A nanobody against a cyclic-phosphate processing Receiver domain-containing protein

The starting design was a nanobody (VHH) with this sequence: EVQLVESGGGLVKPGGSLRLSCAASGFTFSDYIMAWFRQAPGKEREFVSAIDTRGITYYADSVKGRFTISRDNAKNSLYLQMNSLRAEDTAVYYCAARWKRSEGPHYPYWGQGTLVTVSS

Its target was a cyclic-phosphate processing Receiver domain-containing protein, or possibly one domain of it: MGIYKLFLDDIREVSTVYPSLSNDDFIIVRNFEDFKQVIIEKGLPSFISFDNDLGLNPDGTLAPDGYTATKWLVYESGLDLKELKFKVHSANPVAKKQIESLLNNYIQFLNKS

The two are predicted to dock like this:
Amino acid sequence: MGIYKLFLDDIREVSTVYPSLSNDDFIIVRNFEDFKQVIIEKGLPSFISFDNDLGLNPDGTLAPDGYTATKWLVYESGLDLKELKFKVHSANPVAKKQIESLLNNYIQFLNKS
Amino acid sequence: EVQLVESGGGLVKPGGSLRLSCAASGFTFSDYIMAWFRQAPGKEREFVSAIDTRGITYYADSVKGRFTISRDNAKNSLYLQMNSLRAEDTAVYYCAARWKRSEGPHYPYWGQGTLVTVSS
Repeated sequence: MGIYKLFLDDIREVSTVYPSLSNDDFIIVRNFEDFKQVIIEKGLPSFISFDNDLGLNPDGTLAPDGYTATKWLVYESGLDLKELKFKVHSANPVAKKQIESLLNNYIQFLNKS
Repeated sequence: EVQLVESGGGLVKPGGSLRLSCAASGFTFSDYIMAWFRQAPGKEREFVSAIDTRGITYYADSVKGRFTISRDNAKNSLYLQMNSLRAEDTAVYYCAARWKRSEGPHYPYWGQGTLVTVSS
């Protein structure tokens, strides 16, 4: 079992967001379906960096965004998120707040004792 | 009132070029994802190309390398440069728009269309 980090962004490289890090430090996923598949296959990563705007599907419709991925993680994945660390690297302040609030509130709830 | 008005369609020989324009009004253009769709007679409407608010462009496989989408936010205008046209590109071309954060997959706003005929 390996510890891994996950970077969710439809176009950017890790060093664009984190200048001192490289893609070698992360598994990069470009869309929500690959986000789900990696986590289902490899288990919960130790760290996730979320973008929100994940562009369009191949048919020109809006692709599921980073907030949708966050909702899946909290509501559907069935994973224990107590030890998850995360950042939101989206420039969208509304989406950043939505993602942070959902994850922080849920993790705080899990850790309350 | 949202309005999308296409222009630039016409008759062109195979291998030729056309440039389509879409003039938009009634919304903050820079906040919208803009797209071109087309519909040939008797067929379902199909995606051609889109450009999002970040400027990232998307193309159907059938048009990659031949068509170029662009937008001019100062002029509230969307463009489609169509090169190396083929008979199968014959269709009514529609401009479509959706807000960048709308839920659901569909585009709610459509123009009336402009006819492109590629024929010898």

Nothing here was measured; every structure and every effect on binding was computed. Residues are numbered sequentially along each chain, not by an antibody scheme.

The nanobody sat mainly on target loops rich in aspartate and glycine. In its CDR2, R54 formed salt bridges with target D10 and D53, lay against D53 and hydrogen-bonded to its backbone. Binder I56 rested on target I11, while binder D52 stood near the like charge of target D53. Binder I33, in CDR1, met target L56. From the framework, Y58 covered target G55 and L56, and F47 covered target D59 and G60. In CDR3, P105 leaned on target T61 and Y107 on target G60. This design served as the current lead until a mutant surpassed it.

1. For R54→Q, predicted binding went down. The CDR2 arginine had paired with target D10 and D53, and the mutant could not be placed reliably on the target. Glutamine can donate hydrogen bonds but is shorter and uncharged, which probably made it a poor partner for these carboxylates.

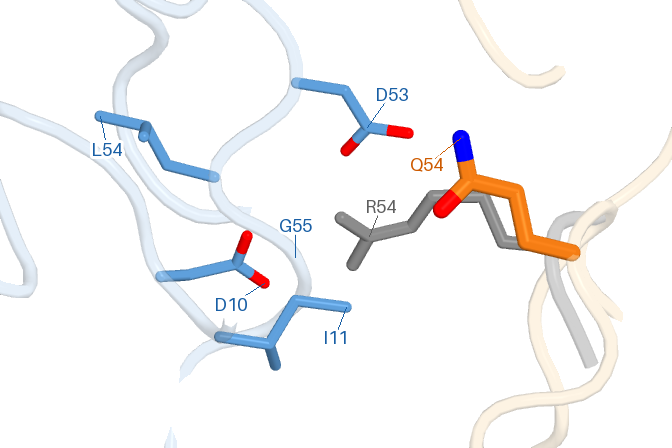
R54→Q laid onto the lead's pose, with the old side chain in gray, the new one in orange and target D10, I11, D53, L54 and G55 in blue. Here and below, any dashes link polar atoms that lie close in one sampled model; the text follows the consensus of the predictions, so the two can differ.

2. What I56→W produced in the model was weaker binding. Isoleucine in CDR2 had made a nonpolar contact with target I11; with tryptophan, no dependable arrangement of the complex emerged. The indole is also hydrophobic, but may have been too bulky for this spot.

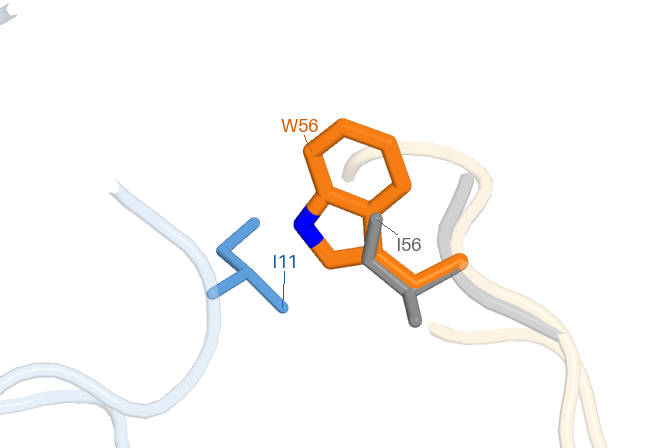
I56→W laid onto the lead's pose, beside target I11.

3. With Y107→N, binding was likely to be poorer. The CDR3 tyrosine had lain against target G60 and hydrogen-bonded to its backbone, whereas the mutant's placement was uncertain. Glycine leaves its backbone open to a flat ring, and asparagine probably lacked the reach and surface to take advantage.

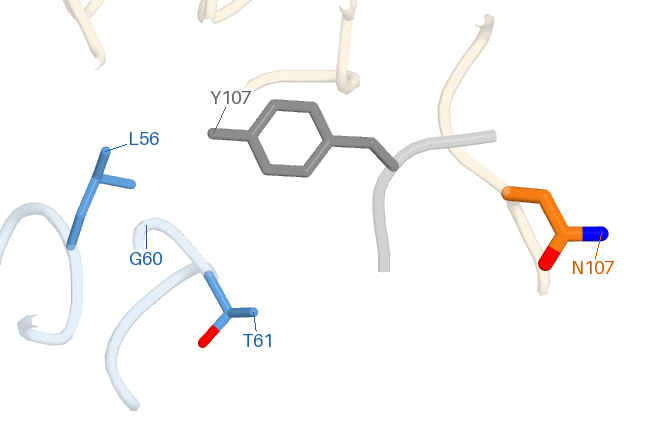
Y107→N laid onto the lead's pose, with target L56, G60 and T61.

4. The P105→N mutant was predicted to bind the target worse. Proline had rested against target T61, and without it the complex was poorly defined. Since proline also restricts the backbone, asparagine may have both loosened CDR3 and removed a small nonpolar contact.

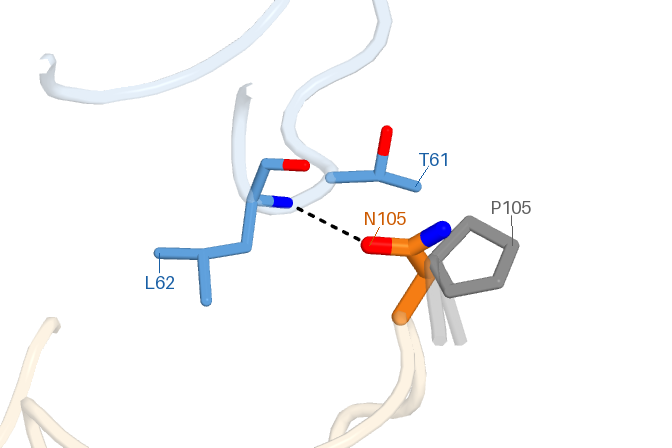
P105→N with target T61 and L62.

5. The model estimated that R54→K diminished binding. Lysine kept the positive charge that had faced target D10 and D53, yet gave no trustworthy binding geometry. Charge alone seemed insufficient, perhaps because arginine's flat guanidinium can span neighboring acceptors more readily than lysine's compact ammonium group.

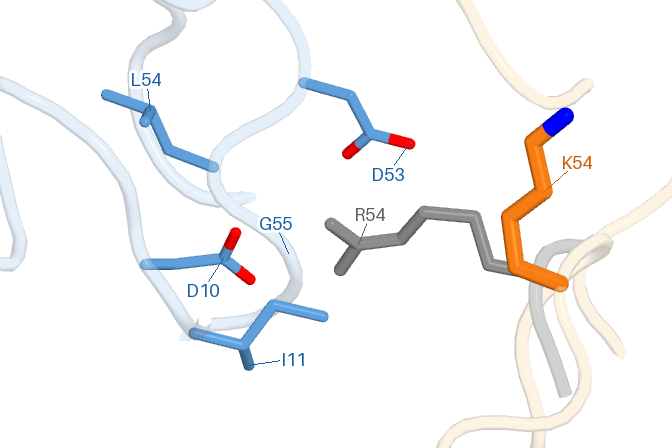
R54→K laid onto the lead's pose, with target D10, I11, D53, L54 and G55.

6. For Y58→W, computed binding fell. The framework tyrosine had covered target G55 and L56 and hydrogen-bonded to the L56 backbone. The mutant had no well-defined position on the target, suggesting that a larger ring system without the hydroxyl fitted this loop less well.

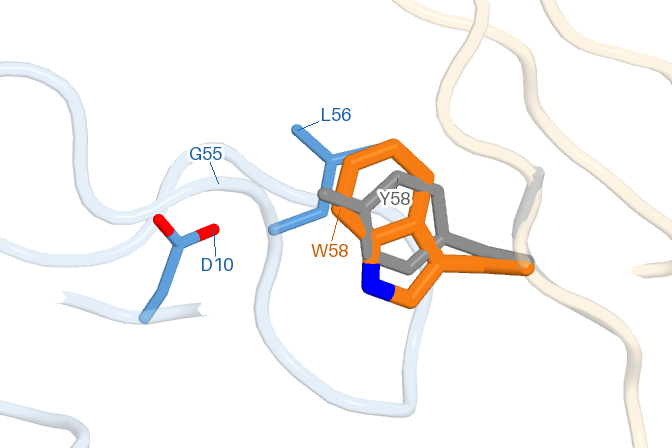
Y58→W laid onto the lead's pose, with target D10, G55 and L56.

7. What R54→F produced was weaker predicted binding. Phenylalanine is planar, like the end of arginine, but can form neither the salt bridges to target D10 and D53 nor the hydrogen bond to the D53 backbone. The model left the complex unresolved, consistent with a need for arginine's polar chemistry.

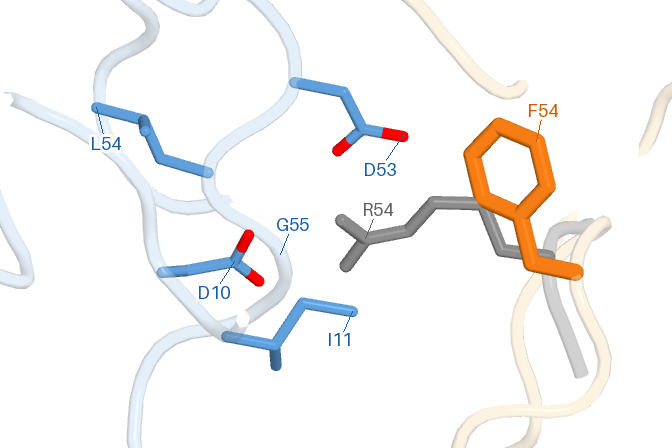
R54→F laid onto the lead's pose, with target D10, I11, D53, L54 and G55.

8. With P105→S, binding was expected to be poorer. The mutant's orientation was too uncertain to show what replaced proline's contact with target T61. Since small serine fared worse just as asparagine had, the loss of the proline ring seemed a likelier cause than crowding.

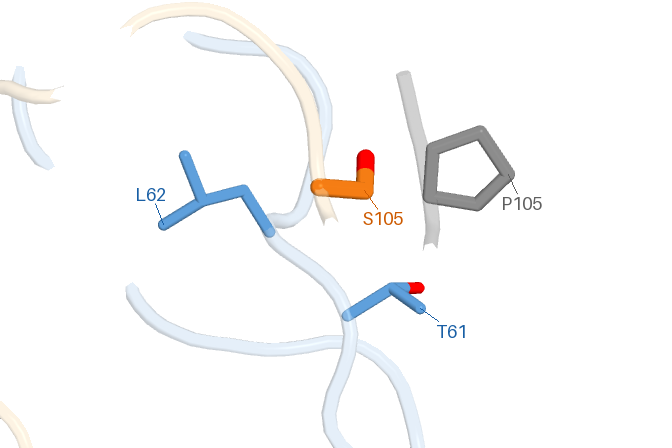
P105→S with target T61 and L62.

9. The Y58→A mutant bound worse in the model. Alanine removed both the ring that had covered target G55 and L56 and the hydroxyl, and no reliable complex was obtained. Taken with the tryptophan result, this suggested that the site suited a side chain of tyrosine's size and shape.

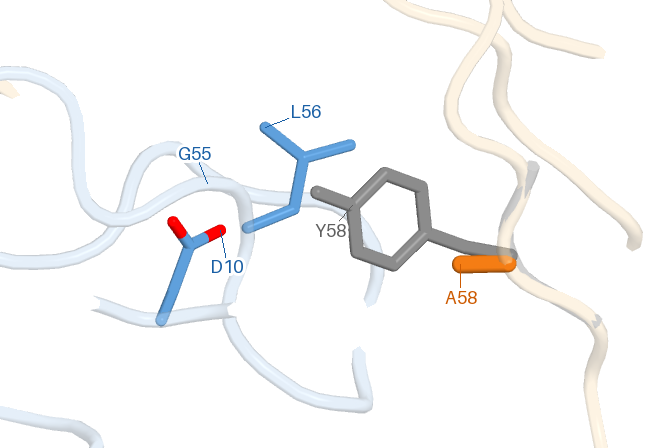
Y58→A laid onto the lead's pose, with target D10, G55 and L56.

10. The calculation indicated that D52→L diminished binding. Binder D52 had stood close to target D53, so removing its charge might have relieved a repulsion, yet the mutant found no clear seat on the target. The contacts did not explain this; the aspartate may have helped to shape CDR2.

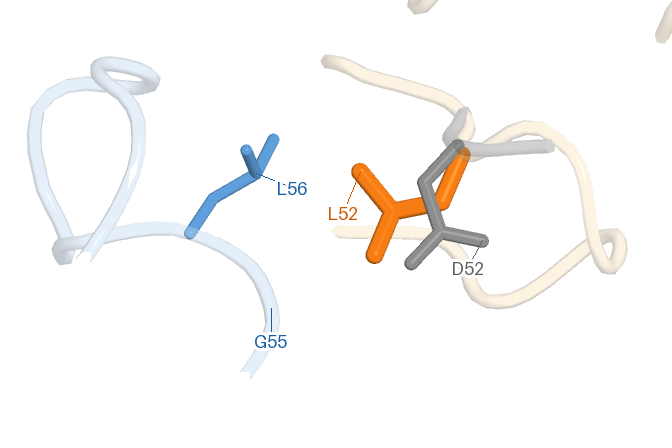
D52→L laid onto the lead's pose, with target G55 and L56.

11. For R101→N, predicted binding went up. The CDR3 arginine had only grazed target N92, whereas asparagine hydrogen-bonded to it. Amides can both donate and accept, and this short-range pairing probably helped, even though binder Y58 lost its hydrogen bond to the target L56 backbone. This mutant became the current lead.

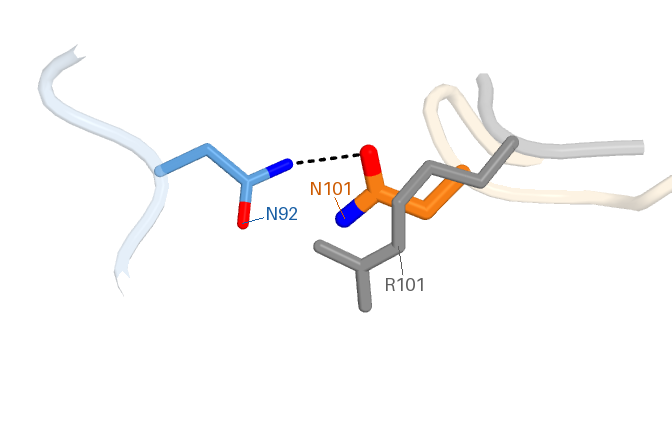
R101→N with target N92.

12. What R54→H produced in the new lead was far weaker predicted binding. Arginine had still bridged target D10 and D53, while the histidine mutant could not be positioned with any certainty. Histidine is shorter and mostly neutral at physiological pH, so it probably supplied neither the reach nor the charge.

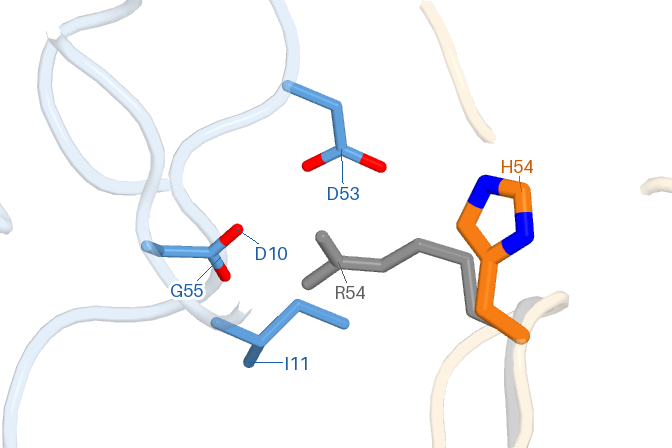
R54→H laid onto the lead's pose, with target D10, I11, D53 and G55.

13. With I56→F, binding was likely to be far poorer. Isoleucine's fit against target I11 gave way to an ill-defined complex. Phenylalanine and tryptophan had now both fared badly here, suggesting that this contact favored a compact, branched aliphatic group over an aromatic ring.

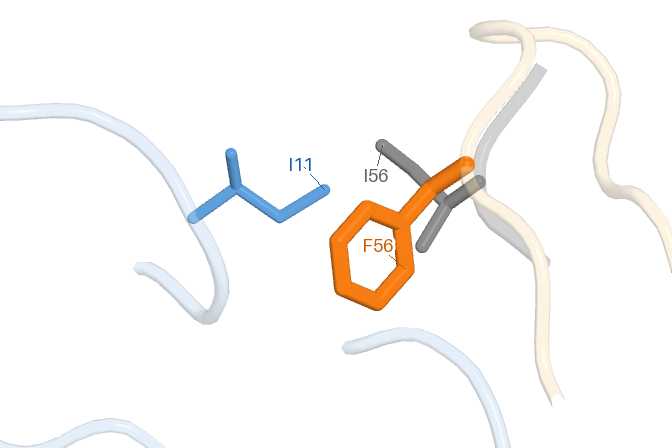
I56→F with target I11.

14. The G104→D mutant was predicted to bind better. The CDR3 glycine had just brushed target L62, and aspartate made no persistent target contact, so direct contacts did not explain the gain. However, neighboring binder P105 shifted from target T61 to L62, and replacing flexible glycine may have favored a better-fitting loop shape. The mutation joined R101→N in the current lead.

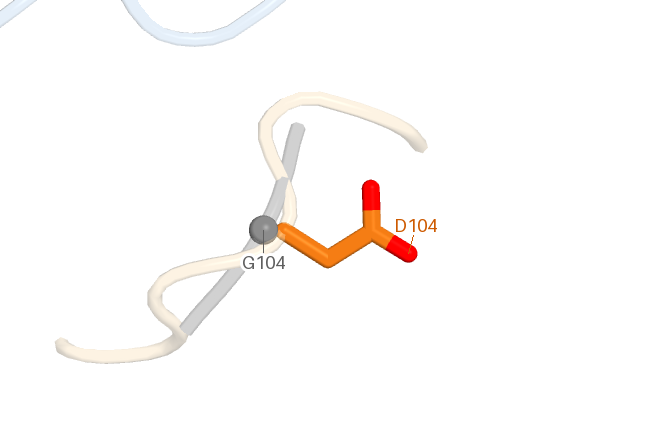
G104→D, with no target residue close enough to be drawn.

15. The model estimated that R98→L boosted binding. Arginine in CDR3 had lain against target L62, while leucine scarcely reached it, so more contact was not the explanation. Removing a charged group from beside a nonpolar side chain may have lowered the cost of shedding water. The mutation was carried forward.

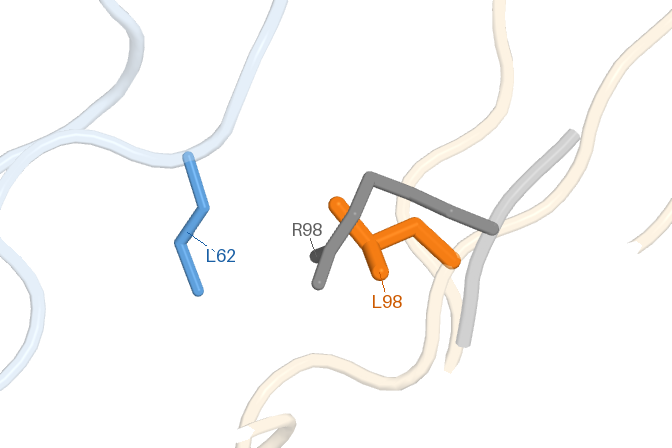
R98→L with target L62.

16. For N101→L, predicted binding stayed about the same. The hydrogen bond to target N92 gave way to a glancing contact at little apparent cost. The earlier gain at this position may therefore have owed more to removing the long, charged arginine than to that bond. The current lead kept N101.

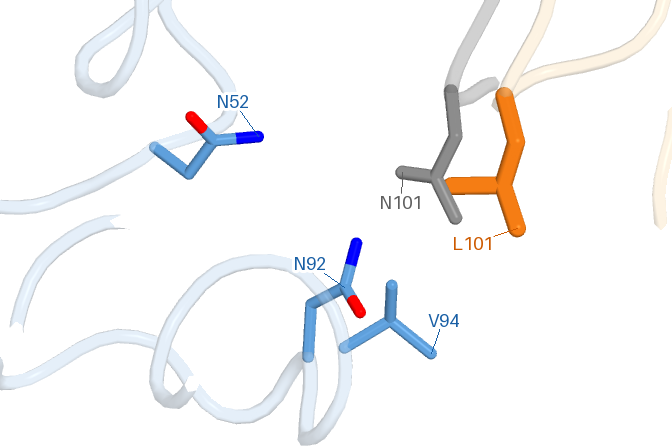
N101→L with target N52, N92 and V94.

17. What A50→V produced was much weaker computed binding. This CDR2 alanine had made only marginal contact with target L56, and the valine mutant had no dependable placement. A light contact need not mean spare room: the added methyl groups may have crowded the target loop or neighboring binder side chains.

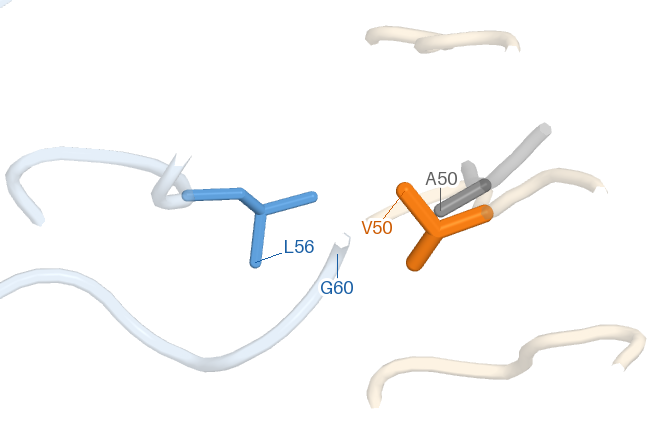
A50→V with target L56 and G60.

18. With L98→I, binding was likely to be better. Isoleucine settled against target L62, which leucine had hardly touched, so moving the branch nearer the backbone probably improved the fit. Elsewhere, binder R54 lost its salt bridge to target D53, and binder D52 no longer sat near that like charge; these shifts may also have mattered. This mutant became the current lead.

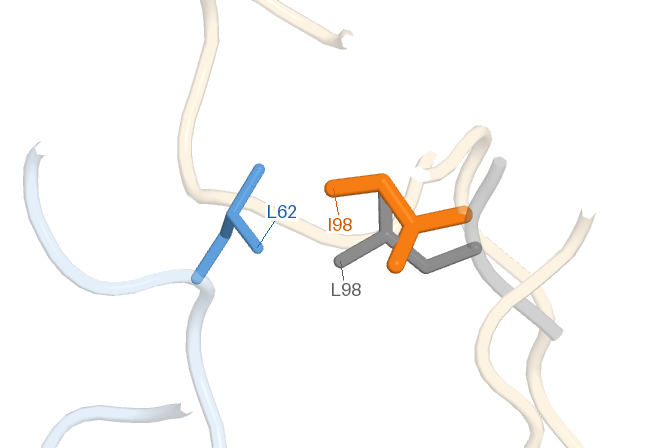
L98→I with target L62.

19. The R54→K mutant of this lead was predicted to bind worse. Arginine had formed a salt bridge with target D10, lain against D53 and hydrogen-bonded to its backbone. Lysine instead paired with target D51, and that alternative salt bridge apparently could not replace the combination. R54 was retained.

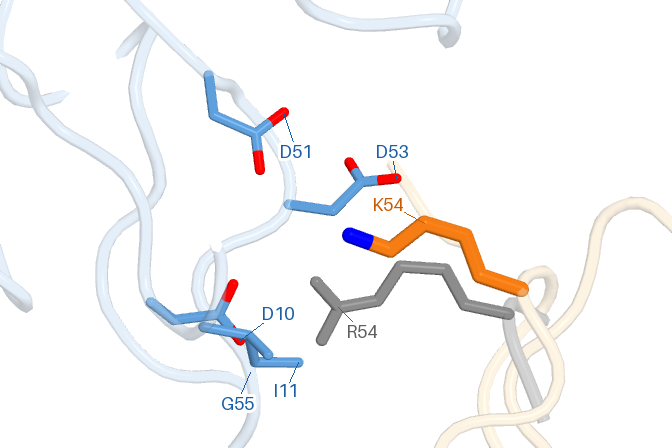
R54→K with target D10, I11, D51, D53 and G55.

The best design overall was mutant 18, which differed from the start by R98→I + R101→N + G104→D. It was predicted to bind far better than the starting design, and its interface was modelled with confidence. Its sequence was: EVQLVESGGGLVKPGGSLRLSCAASGFTFSDYIMAWFRQAPGKEREFVSAIDTRGITYYADSVKGRFTISRDNAKNSLYLQMNSLRAEDTAVYYCAAIWKNSEDPHYPYWGQGTLVTVSS

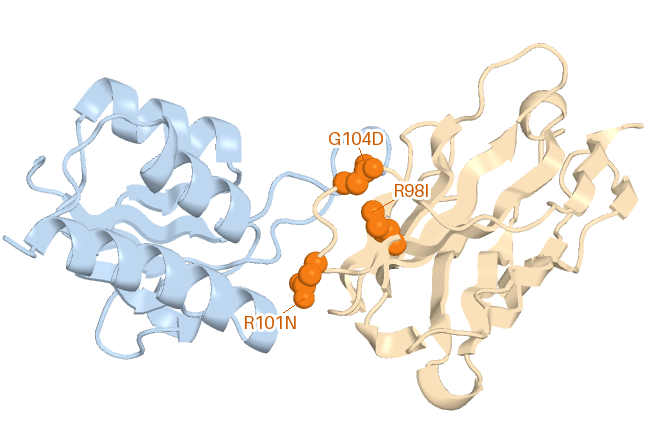
The final complex, with the target in pale blue, the binder in pale orange and the side chains that differ from the start as orange spheres.

Against this target, the predictions favored arginine at binder position 54, offering charge to target D10 and a hydrogen bond to the D53 backbone. Around it they favored a branched aliphatic residue at 56 against target I11, a small alanine at 50, and tyrosines at 58 and 107 to cover target G55, L56 and G60. Binder I33 and F47 also lay on that glycine-bearing loop, although neither was varied.

In CDR3, the predictions favored isoleucine at 98 and proline at 105, both against target L62, with a backbone-to-backbone hydrogen bond joining P105 and L62 in the final complex. Aspartate was preferred to glycine at 104, and uncharged asparagine or leucine served about equally at 101, beside target N92.

The choices to avoid, by the same predictions, were replacing binder R54 even with lysine, placing aromatic rings at 56, enlarging A50 to valine, and keeping arginine at 98 or 101. Giving up either interface tyrosine or the proline was also disfavored, as was exchanging binder D52 for leucine merely to remove an apparent charge repulsion.